# Editing a nanobody against a corrinoid adenosyltransferase

The target, a corrinoid adenosyltransferase from Bacteriovoracales: MAKSKVYTRSGDKGQTGLVGGSRISKGSDLIDLYGEVDELNSHLGVATTLINDKALLEDLHTIQVKLFDLGSNLACEVEKRLQFKLPQLSKQDVDWLEQKIDKLDTELEPLKYFVLPGGSQACAVLHVCRTVCRRVERKMVAHLAVEDTPESSREYINRLSDYFFVLSRYINKVEGKAEIYWVPKKD

The starting nanobody: EVQLVESGGGLVQPGRSLTLSCAASGFTFDKYIMGWYRQAPGKQRELVAAIANEATLYADSVKGRFTISRDNAKNSIYLQMNSLRPEDTALYYCARAREPGDLGSSHVWGQGTQVTVSS

Predicted complex (target, then binder):
């Protein structure tokens, strides 16, 4: 019988069970990676409280669902992902992000300078999402063998950080906030 | 799909010059920072130079010797490397980026172009 996914008593002793009931002594890397995706999704939740455009909110909700799907796969042994019929990411999910990025880019000026995070509050939080997303990518690359990596997930996470950057620029534009630039000193 | 193709590497003597080129396709080129990275044998890939449309950034080890430039009409960036030193020997990659301090996080890499500086 499956225990509640909200908690397990093994976590109380420094070990956290994986989805599907298996426990592994080196599961800390997998559970840490699941936790990183959960953190990203939580920051994205904050961003949704600051954005009022309904179409953007629908897009962000779609992303939150895909991040939950990814997290569930990361917390599950590869052999059991199909057994439990966990939702899978696919190339179409990556294509969807690319289409959203391309559409947002049509509204933006060329990138003249290096950009510092800031401007509107929503823009700033989206930059937090971007940097946490990049940390998730680094940890996936460092800790998952190719055969253990959920389908399309590295591509999705990589593209998602691009989406957050482009959306942050778009949000500043529509809120009438100037971009904050970093210009390195000339030696 | 995103493609980046490096060229222009070769074997050169110390003190000589070389120009690297990178042709890009599959994305809205002017919306990205572009960068040159290098990986010497046994070392991690490192940022050499980055360019936005109106700003550049250089690693301290190459300032004053290397110049990055871009041509948005050709979807290309270039690296003019002057006063080459043996420690510049590396496999050189171009990449698109969203921030200048992002060493090695791009997932779109070409095969690179080898620069070897030796007598």
């Amino acid at each position: 019988m499956a225990k509640s996914k909200v908690y397990t008593r093994s976590g109380d002793k420094g070990q956290t069970g994986l989805v599907g009931g298996s426990r592994i002594s080196k599961g800390s890397d997998l559970i840490d990676l699941y936790g990183e995706v959960d953190e990203l999704n939580s920051h994205l939740g904050v961003a949704t409280t600051l954005i009022n455009d309904k179409a953007l909110l629908e897009d962000l909700h779609t992303i939150q669902v895909k991040l939950f799907d990814l997290g569930s796969n990361l917390a599950c042994e590869v052999e059991k992902r199909l057994q439990f019929k966990l939702p899978q990411l696919s190339k179409q999910d990556v294509d969807w992000l690319e289409q959203k990025i391309d559409k947002l880019d049509t509204e933006l000026e060329p990138l003249k300078y290096f950009v510092l995070p800031g401007g509107s509050q929503a823009c700033a939080v989206l930059h937090v999402c971007r940097t946490v997303c990049r940390r998730v990518e680094r940890k996936m690359v460092a800790h998952l063998a190719v055969e253990d990596t959920p389908e399309s997930s590295r591509e999705y996470i990589n593209r998602l950080s691009d989406y957050f950057f482009v959306l942050s620029r778009y949000i500043n534009k529509v809120e009438g906030k100037a971009e904050i630039y970093w210009v390195p000193k000339k030696d | 799909e995103v493609q980046l193709v490096e060229s222009g590497g070769g074997l050169v003597q110390p003190g000589r010059s070389l120009t690297l080129s990178c042709a890009a396709s599959g994305f809205t080129f002017d919306k990205y920072i572009m960068g040159w990275y290098r990986q010497a044998p046994g070392k991690q890939r490192e940022l050499v130079a980055a360019i936005a449309n109106e700003a550049t950034l250089y690693a301290d080890s190459v300032k004053g010797r290397f110049t990055i430039s871009r041509d948005n009409a050709k979807n290309s960036i270039y690296l003019q490397m002057n006063s080459l030193r043996p420690e510049d020997t590396a496999l050189y990659y171009c990449a698109r980026a969203r921030e200048p301090g992002d060493l090695g996080s791009s997932h779109v890499w070409g095969q690179g172009t080898q620069v070897t500086v030796s007598s």

The target site has two parts. Its loops present Leu108 through Val115, along with Trp182 and Pro184. Its helices carry charged residues, including Asp105, Arg130, Arg134 and Asp162, and nonpolar ones such as Phe165.

All structures and binding outcomes here come from computation, not experiment. Each mutant is compared with the reference, the best design so far. Edits are always in the nanobody, and numbering runs sequentially along each chain, with no antibody scheme.

## 1. T56M

Problem: Thr56 in CDR2 only grazes target Phe114 and Pro184. What does a longer methionine do?

Solution: Predicted binding is essentially unchanged, and the reference stays. Methionine remains just as peripheral.

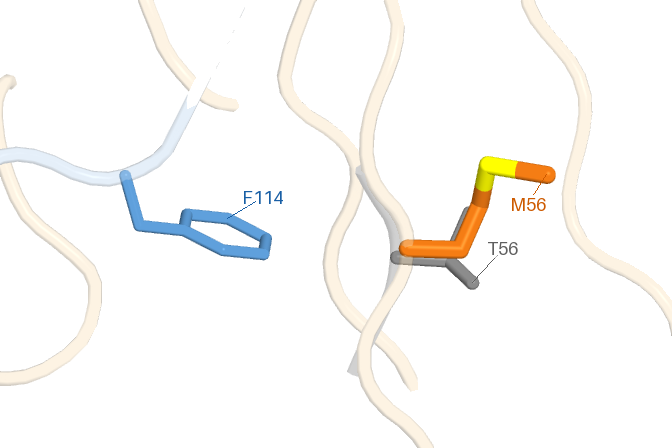
T56M beside target Phe114, with the old side chain gray, the new one orange and the target blue. Throughout, dashed lines are the polar contacts of just the one model drawn; a bond that most other predictions lack is treated as absent in the text.

## 2. K31W

Problem: Lys31 in CDR1 lies against target Asp105, Leu108, Glu109 and Pro110, and hydrogen-bonds to the Asp105 backbone. How does tryptophan compare?

Solution: The mutant is expected to be a stronger binder and becomes the reference. Tryptophan meets the same residues, perhaps covering them better with its broad ring. The nanobody also shifts, and its Arg98 gains a salt bridge to target Asp105.

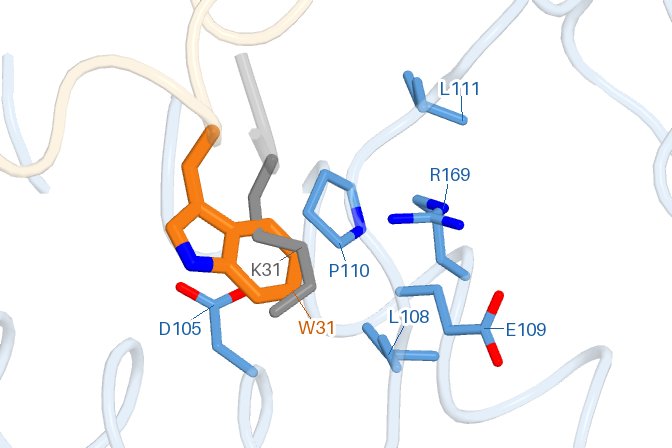
K31W with target Asp105, Leu108, Glu109 and Pro110.

## 3. A52V/R98H/L103V

Problem: Ala52 in CDR2 touches target Tyr113 and Phe114. In CDR3, Arg98 pairs with target Asp105, while Leu103 has no steady partner. What if all three change?

Solution: Predicted binding is far weaker, so the edits are dropped. In a shifted pose, Val52 touches more of the target loop, and His98 trades the salt bridge for a hydrogen bond to target Asp162. That trade may be costly, but no edit is isolated.

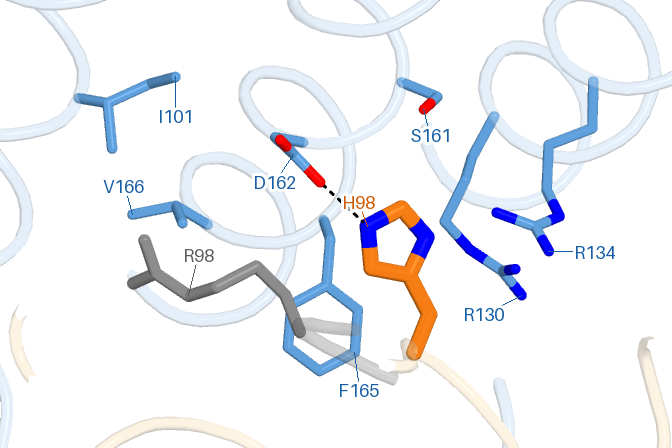
R98H with target Arg130, Ser161, Asp162 and Phe165.

## 4. W31P

Problem: Trp31 covers target Asp105 and Leu108 through Pro110. What happens with proline?

Solution: The edit is predicted to diminish binding sharply, and Trp31 stays. No reliable pose emerges. Proline may offer too little surface or distort CDR1.

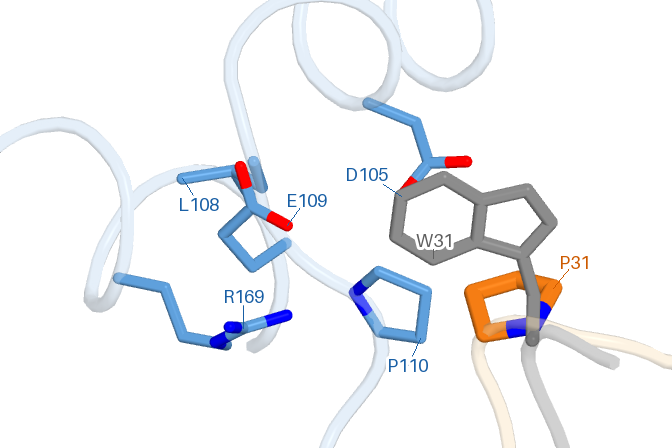
W31P with target Asp105, Leu108, Glu109 and Pro110.

## 5. A52F/D102E/S106W

Problem: Ala52 sits against target Tyr113 and Phe114. In CDR3, Asp102 forms salt bridges with target Arg130 and Arg134, and Ser106 brushes the latter. How do three larger side chains fare?

Solution: This mutant is expected to be a much weaker binder and is discarded. It cannot be placed with confidence, so crowding is only a guess.

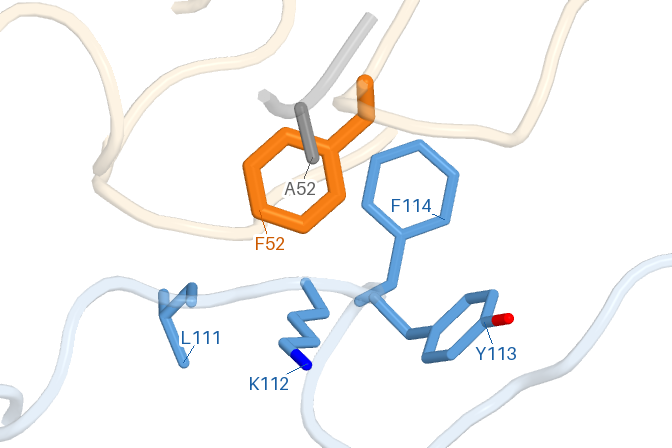
A52F with target Leu111 through Phe114.

## 6. E99H

Problem: Glu99 in CDR3 forms a salt bridge with target Arg130 and touches Phe165. What follows from swapping it for histidine?

Solution: Predicted binding is stronger, making this the reference. His99 keeps both neighbors and hydrogen-bonds to the backbone of target Val115, while nanobody His107 gains a hydrogen bond to target Glu137. The ring's fit and backbone bond plausibly outweigh the lost charge pair.

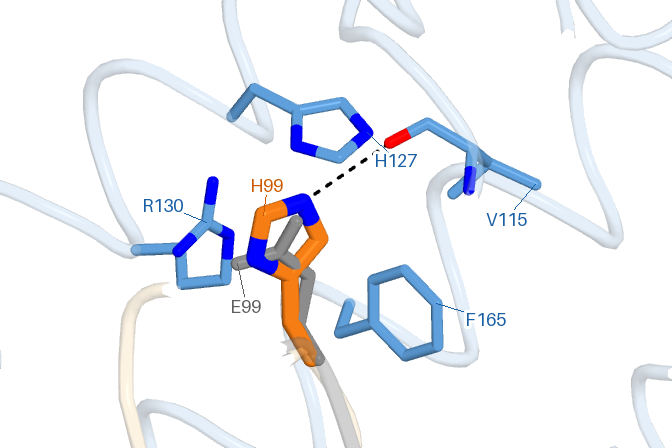
E99H with target Val115, Arg130 and Phe165.

## 7. R98L

Problem: Arg98 lies along target Asp162 and Phe165 and pairs with Asp105. How does leucine do here?

Solution: Predicted binding is much weaker, and Arg98 stays. Leucine preserves the packing but cannot form the salt bridge, suggesting that arginine's charged tip matters. Nanobody Asn53 also loses a backbone hydrogen bond to target Leu111.

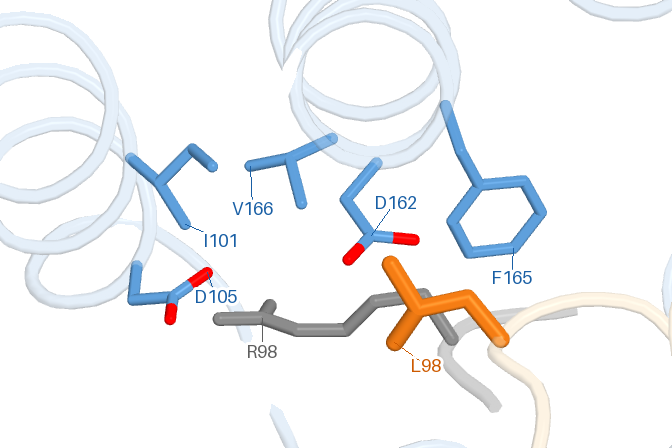
R98L with target Asp105, Asp162 and Phe165.

## 8. D102W

Problem: Asp102 pairs with target Arg130, and its backbone hydrogen-bonds to target Arg134. What does tryptophan change?

Solution: It is predicted to diminish binding greatly and is not kept. Both bonds vanish, and the ring hardly meets either arginine. A small acid seems better suited to this positive patch.

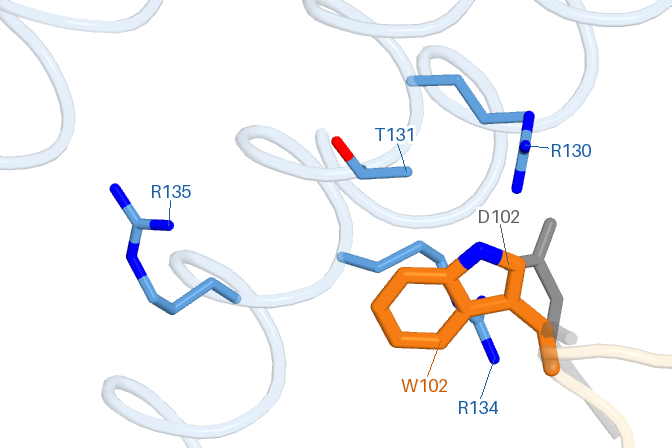
D102W with target Arg130 and Arg134.

## 9. E54G/D102E/H107S

Problem: Glu54 in CDR2 pairs with target Lys112, and Asp102 with target Arg130. His107 in CDR3 contacts target Glu137, Arg154 and Asn158. What comes of editing them together?

Solution: The mutant is expected to be a weaker binder, so the reference holds. Gly54 retains only its backbone bond, and Ser107 makes little contact. Glu102 keeps its salt bridge but approaches the like-charged target Asp162. Any of these could contribute.

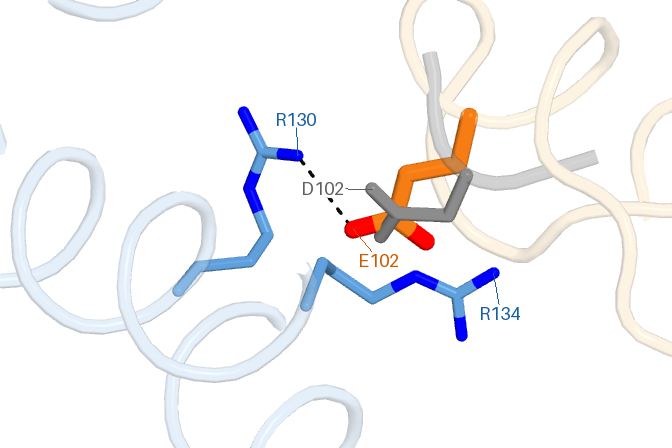
D102E with target Arg130 and Arg134.

## 10. N53L

Problem: Asn53 in CDR2 hydrogen-bonds to the backbone of target Leu111 through both its side chain and its backbone. What is leucine's effect?

Solution: Predicted binding is about the same, and Asn53 stays. Leucine keeps the bond between backbones and rests against target Pro110, Leu111 and Lys112, which may offset the lost polar contacts.

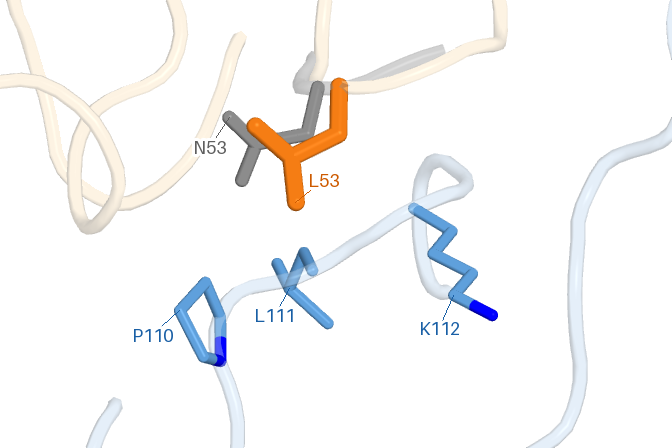
N53L with target Pro110, Leu111 and Lys112.

## 11. S105T

Problem: The backbone of Ser105 in CDR3 hydrogen-bonds to target Arg134. Does threonine's extra methyl group matter?

Solution: Predicted binding hardly moves, leaving the reference in place. Thr105 adds a hydrogen bond to target Arg134 and touches Arg138, but nanobody His107 loses its bond to target Glu137. The changes may cancel.

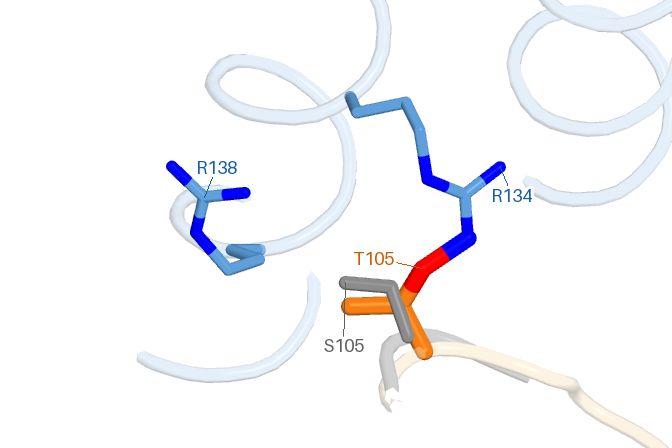
S105T with target Arg134 and Arg138.

## 12. R98Y

Problem: Arg98 pairs with target Asp105 while touching Asp162 and Phe165. How does tyrosine fare in its place?

Solution: Predicted binding is weaker, so Arg98 remains. Tyrosine adds contact with target Ile101 and Val166, but offers Asp105 only a hydrogen bond. That could explain why it falls between arginine and leucine.

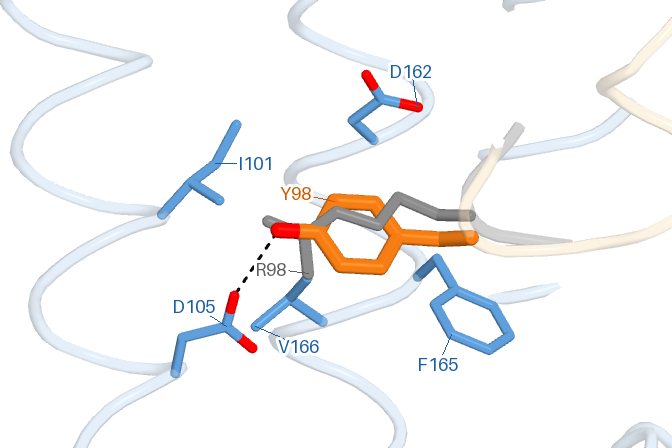
R98Y with target Ile101, Asp105, Asp162, Phe165 and Val166.

## 13. E54W/P100V/H107R

Problem: Glu54 pairs with target Lys112, Pro100 in CDR3 rests on target Phe114, and His107 contacts target Glu137, Arg154 and Asn158. What do these three replacements do?

Solution: Together they are predicted to boost binding, and the mutant becomes the reference. Trp54 loses the salt bridge but keeps its backbone bond and lies against target Lys112 and Tyr113. Val100 still meets target Phe114, and Arg107 retains only target Asn158. The new aromatic packing is a plausible cause, though the credit cannot be divided.

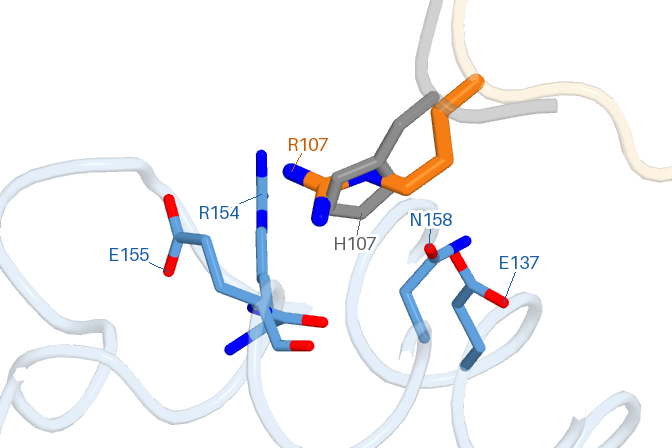
H107R with target Glu137, Arg154, Glu155 and Asn158.

## 14. A52M/L57K/D102I

Problem: In CDR2, Ala52 touches target Tyr113 and Phe114, and Leu57 touches target Phe114 and Trp182. Asp102 pairs with target Arg130 and Arg134. How does this combination fare?

Solution: Predicted binding is far weaker, and the edits are dropped. With no dependable pose, contacts cannot explain the result. Crowding, a charge beside aromatic rings and the missing acid are all candidates.

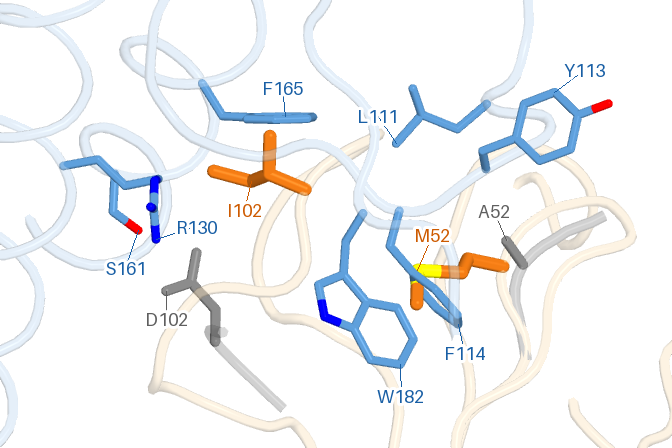
D102I and A52M laid onto the reference pose, with target Tyr113, Phe114 and Arg130.

## 15. T56A/H99Y/D102E

Problem: Thr56 skims target Phe114, Trp182 and Pro184, His99 bonds to the target's Val115 backbone, and Asp102 pairs with target Arg130 and Arg134. What results from changing all three?

Solution: The combination is predicted to diminish binding and is set aside. Tyr99 touches target Val115 without the hydrogen bond. Glu102 loses the bridge to target Arg134 and again nears Asp162. Either change could be responsible.

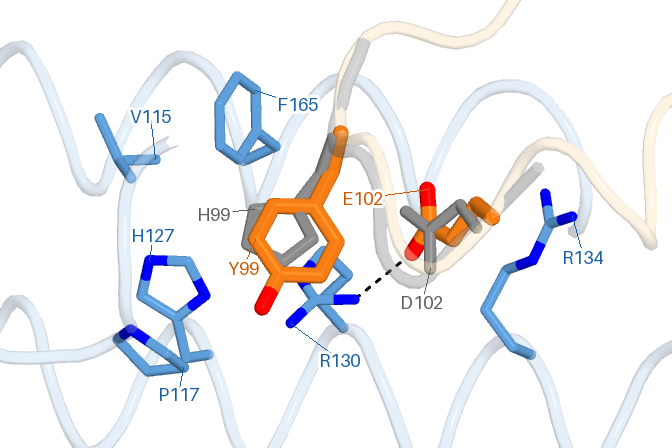
H99Y and D102E with target Val115, Arg130, Arg134 and Phe165.

## What this target wants

The best design is mutant 13, which carries K31W/E54W/E99H/P100V/H107R. It is expected to be a much stronger binder than the start, though its modelled interface is only moderately confident.

Its sequence: EVQLVESGGGLVQPGRSLTLSCAASGFTFDWYIMGWYRQAPGKQRELVAAIANWATLYADSVKGRFTISRDNAKNSIYLQMNSLRPEDTALYYCARARHVGDLGSSRVWGQGTQVTVSS

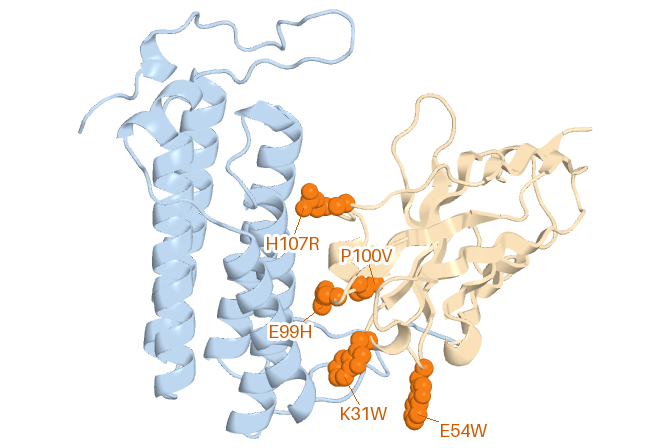
The final complex, with the target pale blue, the nanobody pale orange and side chains that differ from the start as orange spheres.

Along the target's loops, the predictions favor nonpolar cover and backbone hydrogen bonds. Nanobody Trp31 lies over target Leu108 through Pro110, and nanobody Trp54 against target Lys112 and Tyr113. Nanobody residues 53 to 55 bond to the loop's backbone, while Ile33, Ala50, Ala52, Ala55, Leu57 and Val100 gather around target Phe114.

Against the helices, they favor specific polar groups in CDR3: arginine at 98 for target Asp105, histidine at 99 to meet target Phe165 and the nearby Val115 backbone, and aspartate at 102 for target Arg130 and Arg134.

They disfavor proline at nanobody position 31, an uncharged residue at 98 and tryptophan at 102. Larger residues at 52 and glutamate at 102 also look risky, although they appear only alongside other edits.